# Design review: a minibinder against a PepSY-like domain from Saprospiraceae

## The starting design and how it sits

The target is a beta-lactamase-inhibitor-like, PepSY-like domain-containing protein from a Saprospiraceae bacterium.

Target sequence: MINMNSFVKVLSITCFTFITFFSCSKDDGSLFKDCLLPWEDLETISQAEIPKEIVDFTYKTYPETDTLLAAVINFCNNEKRLYIQTEGTPNYDFLLYDSCGILIGKGKEESSSEIVSLLIKSIKEGIGNQAEVYDSFIINFENGTKQYVAEIYFLGDSNRYLFDKDGKIICKLF

The binder is a 65-residue minibinder.

Starting design: MIRKFLFRIKGFTIRAIVNPSGYAYLRDPRVLKSPAKRVKLVASDEEDVEEELRKLVKDFIESLK

The binder lies across a largely stranded face of the target. At one end, binder Lys4 and Arg15 pair with target Glu109 and Asp135, near the loop holding Pro90 and Tyr92. Arg8 reaches Asp66, and Arg38 reaches Glu132. In the middle, Tyr25 covers target Tyr134 and Tyr153 and hydrogen-bonds to Glu151 and Ser158. At the other end, Leu32 rests on a greasy patch of Leu42, Leu69 and Phe174.

Everything here, structures and outcomes alike, is computed; no effect has been checked at the bench. Each variant is built from the running best and replaces it only if it is predicted to be better.

## Lysine 4 to leucine, arginine 15 to alanine, tyrosine 25 to valine, arginine 27 to lysine

With these four edits together, the variant underperforms the running best in silico by a wide margin, so none is kept. Lys4 and Arg15 had shared the acidic pair Glu109 and Asp135, and Tyr25 had held Glu151 and Ser158. The model gives no trustworthy placement for the variant, so its new contacts cannot be read. Losing two positive charges opposite two acids probably hurts, but the edits are not separated.

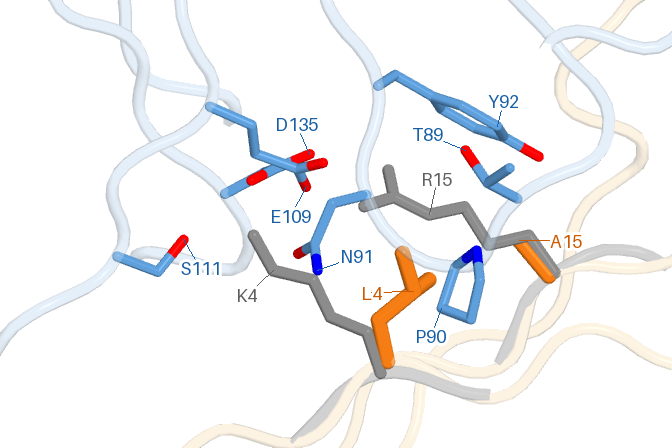
Lysine 4 to leucine and arginine 15 to alanine, laid onto the earlier design's pose near target Pro90, Tyr92, Glu109 and Asp135; old side chains gray, new ones orange, target residues blue. The close-ups each come from a single predicted structure, whose polar contacts are dashed; the text goes by what most predictions agree on, which may be fewer bonds.

## Lysine 4 to tryptophan, arginine 8 to leucine, arginine 15 to leucine, lysine 33 to valine

This variant is predicted to destabilize the complex severely, and the running best stands. All four edits remove a positive charge. Before them, Lys4 and Arg15 faced Glu109 and Asp135, Arg8 faced Asp66, and Lys33 lay against Phe174. Again the predicted placement is too uncertain to show what replaces those contacts. The lost charge is a likely factor, though no single edit can be blamed.

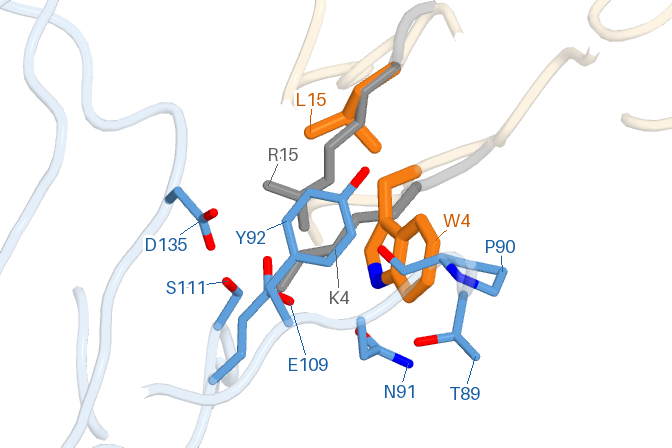
Lysine 4 to tryptophan and arginine 15 to leucine, laid onto the earlier design's pose near target Pro90, Tyr92, Glu109 and Asp135.

## Isoleucine 2 to alanine, leucine 6 to methionine, arginine 27 to methionine, valine 31 to isoleucine

Here the modelled interface neither improves nor deteriorates noticeably, and the running best is unchanged. Met6 keeps leucine's place on target Gly88 and Thr89. Ala2 gives up the contact with Ser111, while Met27 gains one with Tyr134. Residue 31 has no steady target contact either way. Small losses and gains may cancel, but the bundle cannot show that.

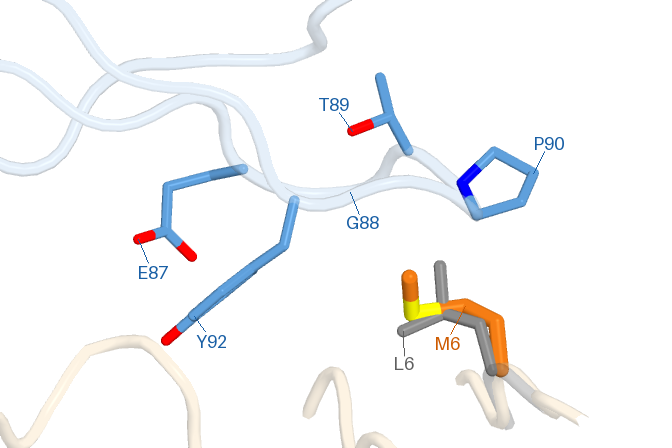
Leucine 6 to methionine beside target Gly88, Thr89 and Pro90.

## Lysine 33 to valine

Lysine 33 to valine, a loop edit, underperforms the running best in silico and is dropped. Lys33 had lain along target Phe174; Val33 instead meets Leu42, Ile73 and Tyr83. That looks like a reasonable home for a greasy side chain, but the whole binder is placed differently, so the contacts don't isolate a cause.

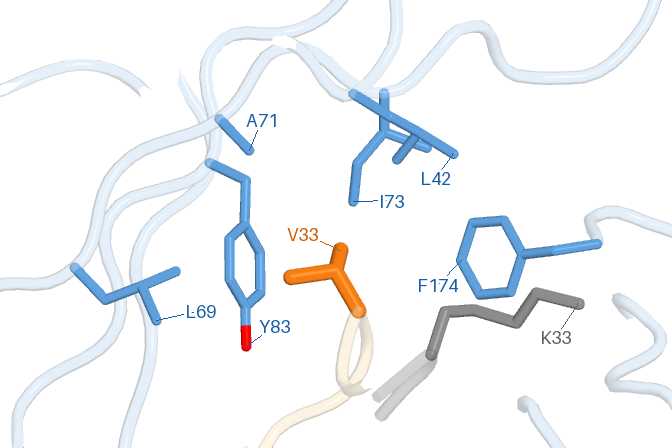
Lysine 33 to valine near target Leu42, Ile73, Tyr83 and Phe174, with the old binder laid onto the new pose.

## Proline 29 to glutamine

Proline 29 to glutamine is predicted to stabilize the complex strongly, and it becomes the running best. In its loop, Pro29 only touched target Tyr92. The Gln29 side chain hydrogen-bonds to the backbone of Gly88 and Thr89, something proline's side chain cannot do, which probably accounts for part of the gain. Elsewhere, Tyr25 trades its hydrogen bonds to Glu151 and Ser158 for one to Glu132.

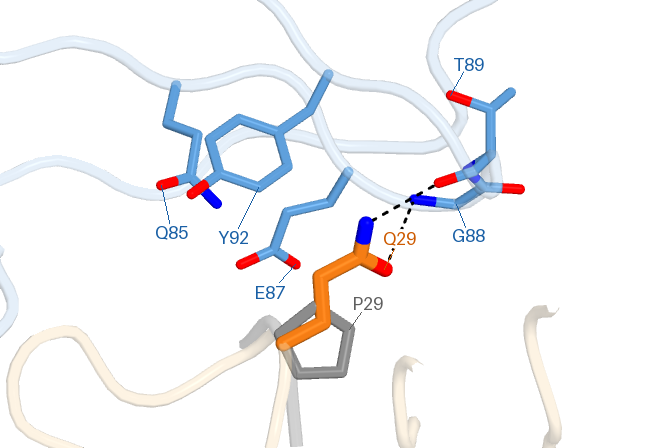
Proline 29 to glutamine beside target Gly88, Thr89 and Tyr92.

## Arginine 15 to leucine

Arginine 15 to leucine, tested alone on strand 2, makes the modelled interface deteriorate, and arginine stays. Arg15 had paired with target Glu109 and Asp135 and hydrogen-bonded to the backbone of Pro90. Leu15 still covers Pro90 and Tyr92, but an uncharged side chain cannot answer the two acids, the likeliest reason for the loss.

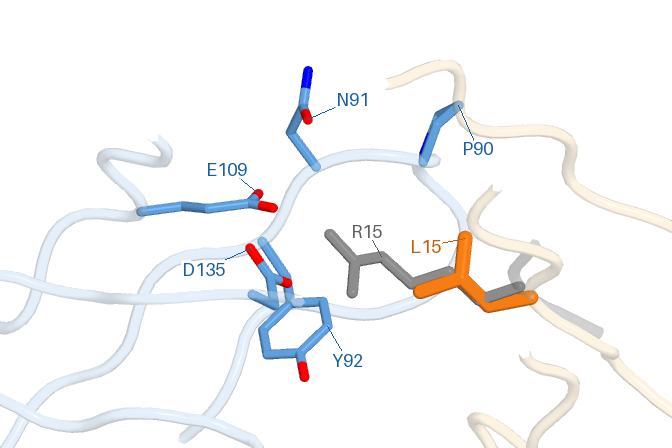
Arginine 15 to leucine near target Pro90, Tyr92, Glu109 and Asp135.

## Alanine 36 to arginine

Alanine 36 to arginine is predicted to destabilize the complex by a large margin, so alanine stays. Ala36 sits in a loop against target Tyr153. Arg36 leaves that ring for a salt bridge with Glu151 and a contact with Ser158. On paper this is a gain, and the contacts don't explain the drop.

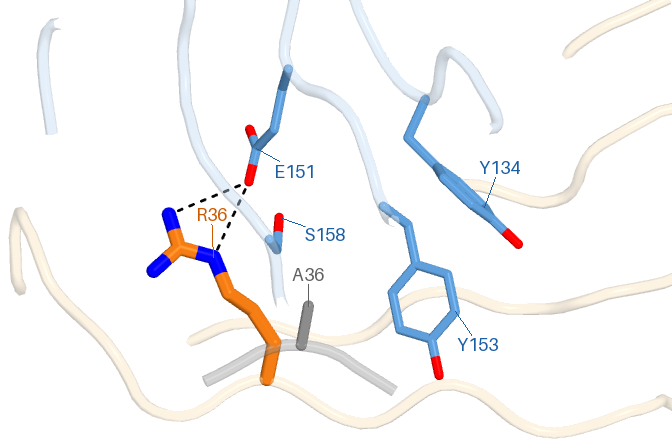
Alanine 36 to arginine near target Glu151, Tyr153 and Ser158.

## Isoleucine 17 to leucine, tyrosine 25 to phenylalanine, leucine 32 to proline, alanine 36 to phenylalanine

Together these edits underperform the running best in silico by far, and none is carried forward. Leu17 keeps isoleucine's contacts with target Tyr134 and Asp135. Phe25 loses the hydrogen bond to Glu132, and Phe36 spreads over Tyr153, Asp157 and Ser158. Pro32 leaves Leu42 and Tyr83, keeping Phe174 and adding Ala71. Poorer filling of the greasy patch may contribute, but the four effects are entangled.

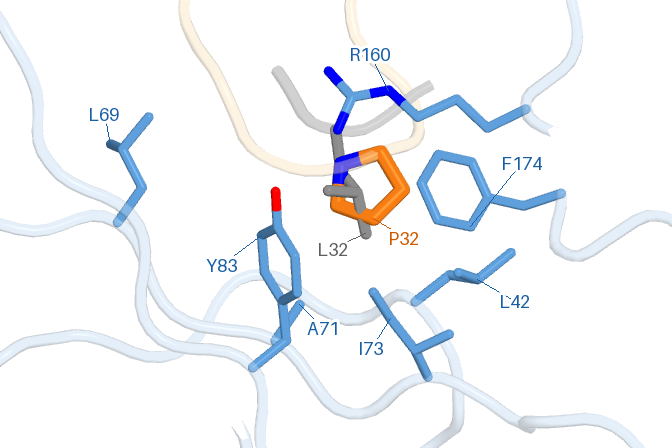
Leucine 32 to proline at the patch of target Leu42, Ala71, Tyr83 and Phe174.

## Arginine 27 to aspartate

Arginine 27 to aspartate makes the modelled interface worse, and arginine remains. In the running best, Arg27 forms a salt bridge with target Glu151, although the positively charged Arg160 is also close. Asp27 gains a hydrogen bond to Tyr134 but now sets one negative charge near another at Glu151, which probably costs more than it returns.

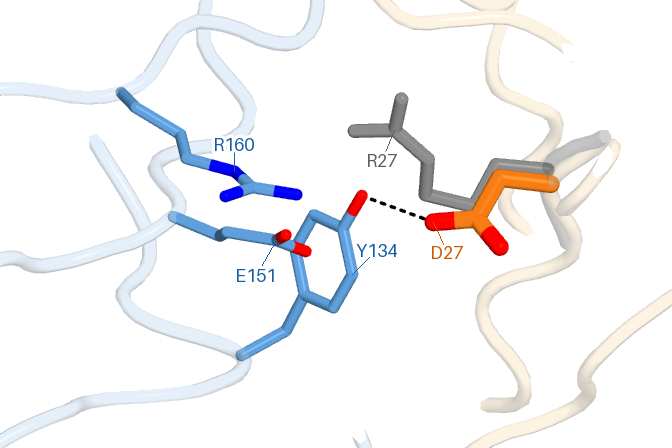
Arginine 27 to aspartate near target Tyr134, Glu151 and Arg160.

## Arginine 15 to lysine, asparagine 19 to methionine, tyrosine 25 to phenylalanine, leucine 32 to isoleucine

This variant outperforms the running best in silico, and all four edits are carried forward. Lys15 preserves the salt bridges with target Glu109 and Asp135 and the hydrogen bond to the Pro90 backbone. Met19 finds Tyr134, where Asn19 had no steady contact. Phe25 gives up a hydrogen bond to Glu132 but lies against it, Tyr134 and Tyr153. Ile32 swaps Leu42 for Leu69 and Ala71. Added greasy contact with charge retained is a plausible reason; the share owed to each edit is unknown.

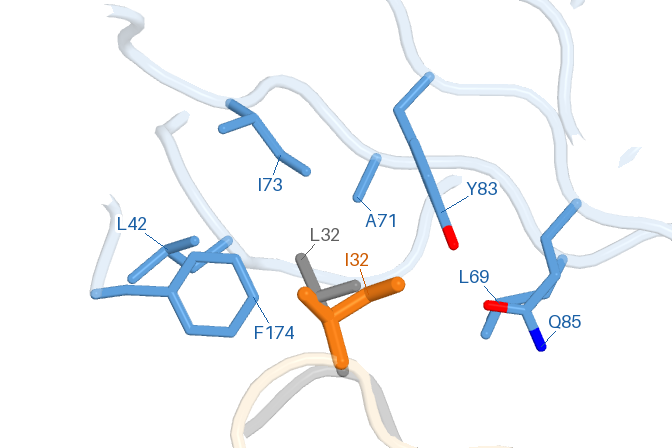
Leucine 32 to isoleucine at the patch of target Leu69, Ala71, Tyr83 and Phe174.

## Leucine 6 to isoleucine, lysine 15 to leucine, phenylalanine 25 to leucine, arginine 27 to asparagine

The set is predicted to destabilize the complex heavily, leaving the running best in place. Leu15 loses both salt bridges and hardly reaches target Tyr92. Asn27 loses the salt bridge with Glu151, Leu25 drops its contact with Glu132, and Ile6 moves from Gly88 and Thr89 to Pro90. The loss of two charged pairings likely matters, without settling which edit does most harm.

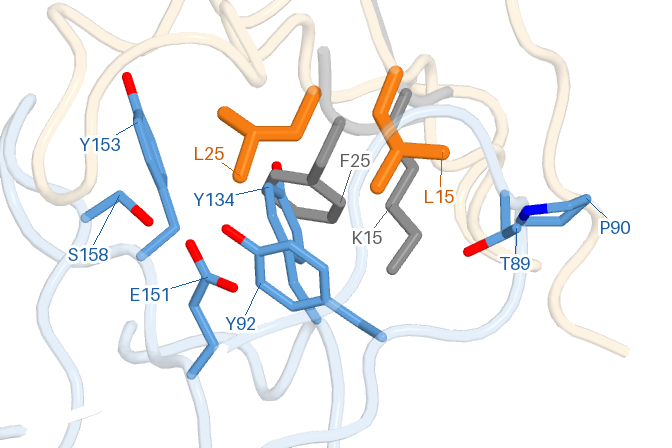
Lysine 15 to leucine and phenylalanine 25 to leucine near target Pro90, Tyr92, Tyr134 and Tyr153.

## Methionine 19 to phenylalanine, phenylalanine 25 to leucine, arginine 30 to asparagine, alanine 36 to isoleucine

Computed performance falls far below the running best, which is retained. Yet Phe19 still covers target Tyr134, Leu25 still meets Tyr134 and Tyr153, and Ile36 adds Ser158 to Tyr153. Residue 30 makes only faint contact before and after. Leu25 does lose Glu132, and contacts from Ile2, Lys4 and Ile17 disappear, but nothing listed explains so large a fall.

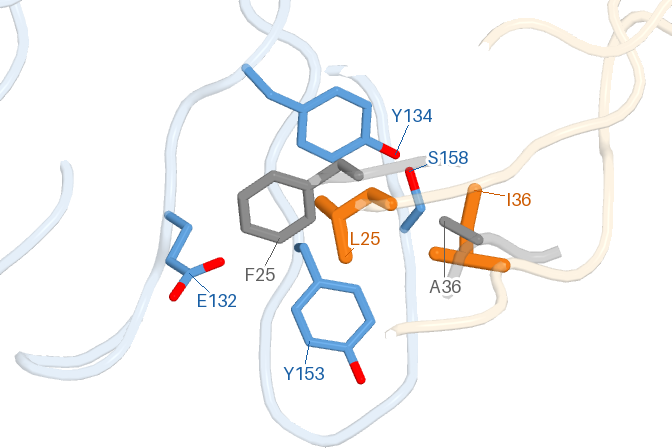
Phenylalanine 25 to leucine and alanine 36 to isoleucine near target Glu132, Tyr134, Tyr153 and Ser158.

## Leucine 6 to alanine, lysine 15 to glycine, phenylalanine 25 to tyrosine, isoleucine 32 to methionine

This variant also lands far below the running best in silico, and its edits are discarded. Met32 holds the whole greasy patch and regains target Leu42. Tyr25 recovers the hydrogen bond to Glu132, and Ala6 still touches Gly88 and Thr89. Gly15, however, has no side chain to pair with Glu109 and Asp135, a likely contributor within an unseparated set.

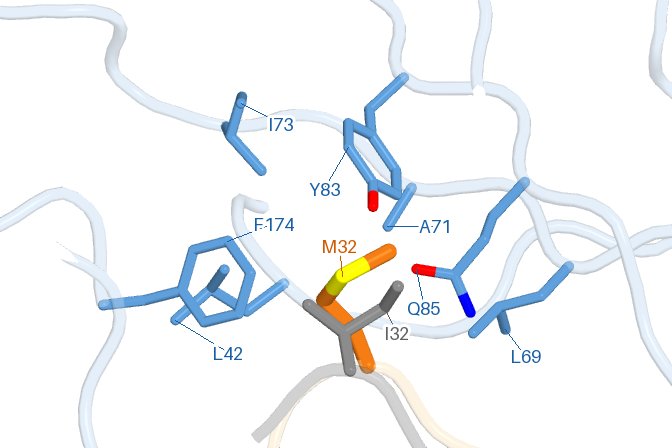
Isoleucine 32 to methionine at the patch of target Leu42, Leu69, Ala71, Tyr83 and Phe174.

## Lysine 4 to arginine, glutamine 29 to phenylalanine, isoleucine 32 to alanine, arginine 38 to methionine

A severe predicted loss follows, and the running best holds. The model cannot settle on a pose, so only the old contacts are informative: Lys4 with target Glu109 and Asp135, Gln29 with Thr89, Ile32 in the greasy patch, and Arg38 with Glu132. Arg4 keeps its charge, whereas Ala32 is smaller and Met38 is neutral. Those last two changes may weaken the interface, but the cause is unresolved.

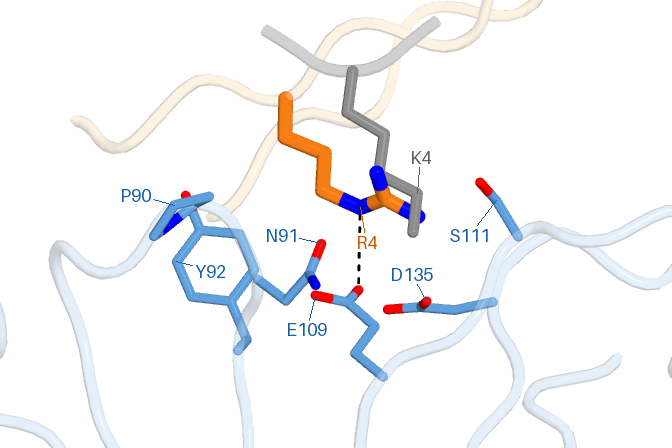
Lysine 4 to arginine near target Asn91, Glu109, Ser111 and Asp135.

## Isoleucine 2 to tyrosine, lysine 4 to phenylalanine, phenylalanine 25 to leucine, arginine 38 to glutamate

The modelled interface deteriorates sharply, and no edit is kept. Tyr2 gains target Val133, with a hydrogen bond to its backbone. Phe4 still covers Asn91, Glu109 and Ser111 but forms no salt bridge, and Glu38 replaces Arg38's pairing with Glu132 by a hydrogen bond to Tyr134. Giving up positive charge beside target acids at two positions probably hurts, though the edits came together.

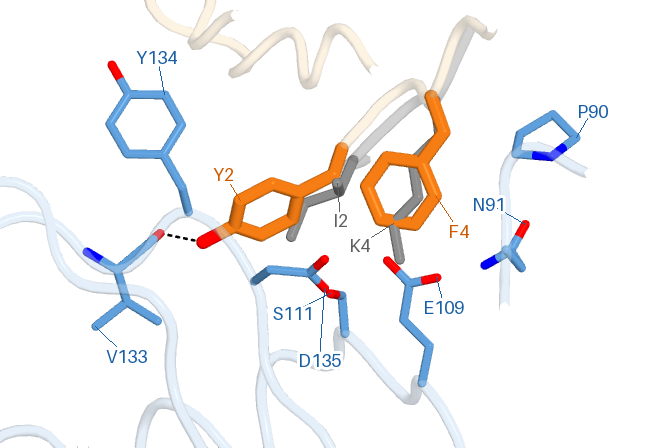
Isoleucine 2 to tyrosine and lysine 4 to phenylalanine near target Glu109, Ser111, Val133 and Asp135.

## Methionine 19 to tryptophan

Methionine 19 to tryptophan underperforms the running best in silico, so methionine stays. Trp19 reaches target Val116 and Val133 and hydrogen-bonds to the Tyr134 backbone, where Met19 simply lay on Tyr134. Elsewhere, Lys4 loses its salt bridge with Asp135 and Gln29 its hydrogen bond to Thr89. Whether the bulkier ring causes those losses is unclear.

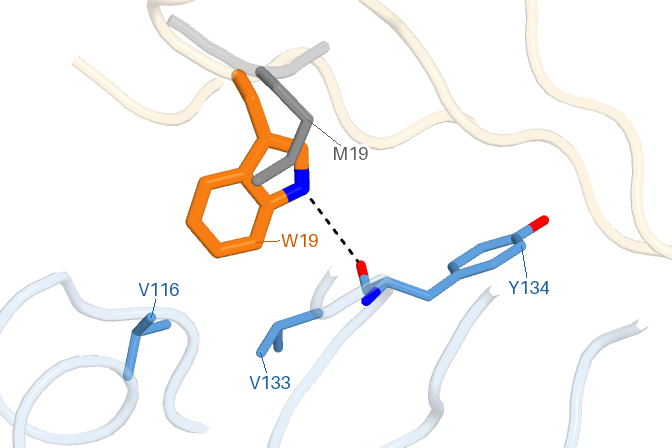
Methionine 19 to tryptophan near target Val116, Val133 and Tyr134.

## Glutamine 29 to tyrosine

Glutamine 29 to tyrosine scarcely alters the predicted outcome, and the running best keeps glutamine. Tyr29 retains the side-chain hydrogen bond to the Thr89 backbone and adds contact with target Glu87 and Tyr92, but loses its own backbone's hydrogen bond to Gln85. Keeping a polar group that reaches Thr89 may be why the swap is tolerated.

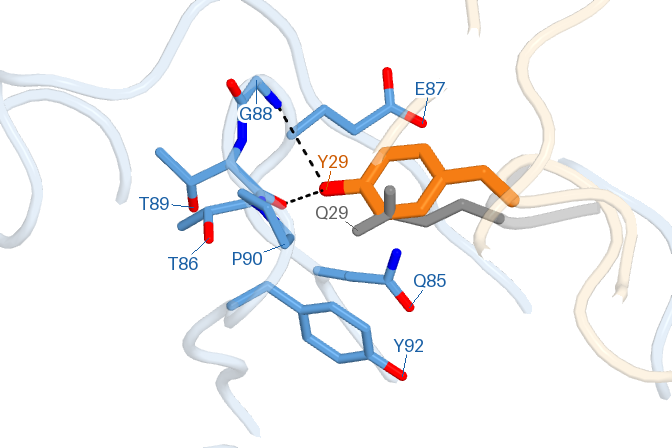
Glutamine 29 to tyrosine near target Gln85, Glu87, Thr89 and Tyr92.

## Methionine 19 to leucine

Methionine 19 to leucine is predicted to destabilize the complex, and methionine is retained. Leu19 still lies on target Tyr134, and the one listed loss is Ala36's contact with Tyr153. The contacts give no clear reason for the decline.

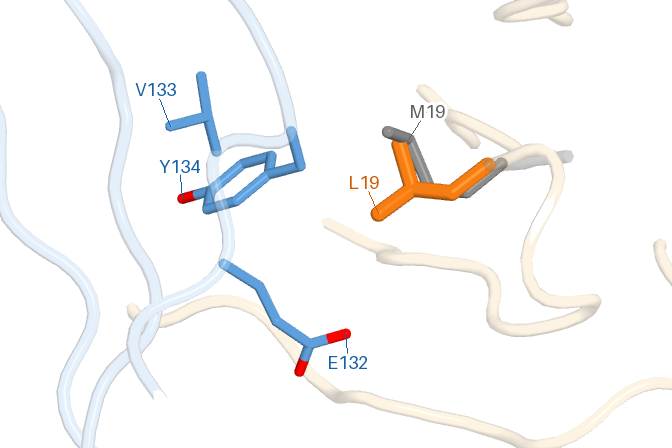
Methionine 19 to leucine near target Val133 and Tyr134.

## Arginine 38 to alanine

Arginine 38 to alanine, an isolated edit on strand 4, underperforms the running best in silico, and arginine stays. Ala38 still touches target Tyr153 but loses the salt bridge with Glu132. Removing that charge pairing is the likeliest cause.

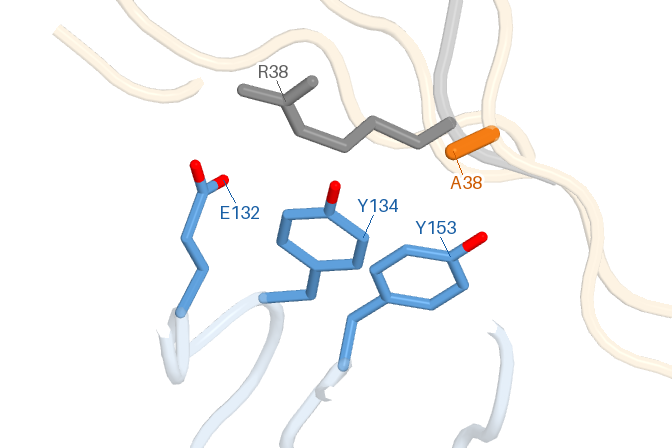
Arginine 38 to alanine near target Glu132, Tyr134 and Tyr153.

## The best design

The overall best is the starting design with glutamine 29, lysine 15, methionine 19, phenylalanine 25 and isoleucine 32. It is predicted to be far better than the start, with a confidently modelled interface.

Final design: MIRKFLFRIKGFTIKAIVMPSGYAFLRDQRVIKSPAKRVKLVASDEEDVEEELRKLVKDFIESLK

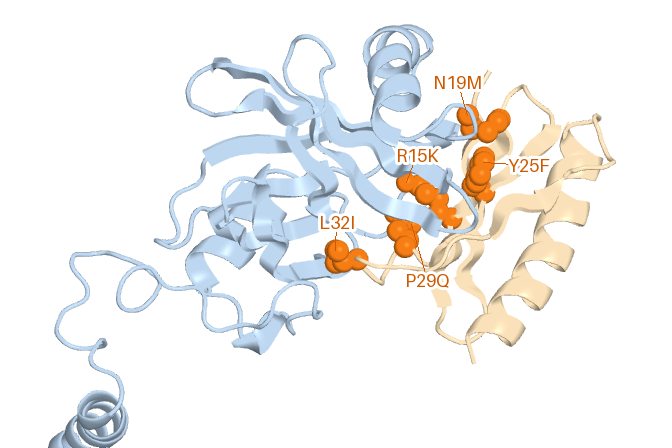
The whole final complex, target pale blue and binder pale orange, with side chains that differ from the start as orange spheres.

## What this target wants from a binder

The predictions favor positive charge opposite the target's acids. Position 15 wants lysine or arginine for Glu109 and Asp135; leucine alone there is unfavorable. Position 38 wants arginine for Glu132, and position 27 favors arginine over aspartate beside Glu151. Lysine at 4 and arginine at 8 fit the same pattern, but their replacements were only modelled in bundles.

Position 29 wants a side chain that can hydrogen-bond to the Thr89 backbone: glutamine far surpasses proline, and tyrosine about matches glutamine. At 19, methionine against Tyr134 is favored over leucine and tryptophan, for reasons the contacts leave open. Phenylalanine at 25 and isoleucine at 32 suit the Tyr134–Tyr153 surface and the Leu69–Phe174 patch in the best design, though neither was isolated.

Avoid stripping charge from positions 15 and 38, putting a negative charge at 27, or placing arginine at 36, where small alanine is favored. Keep lysine at 33 too: valine is predicted to be worse and comes with a changed pose.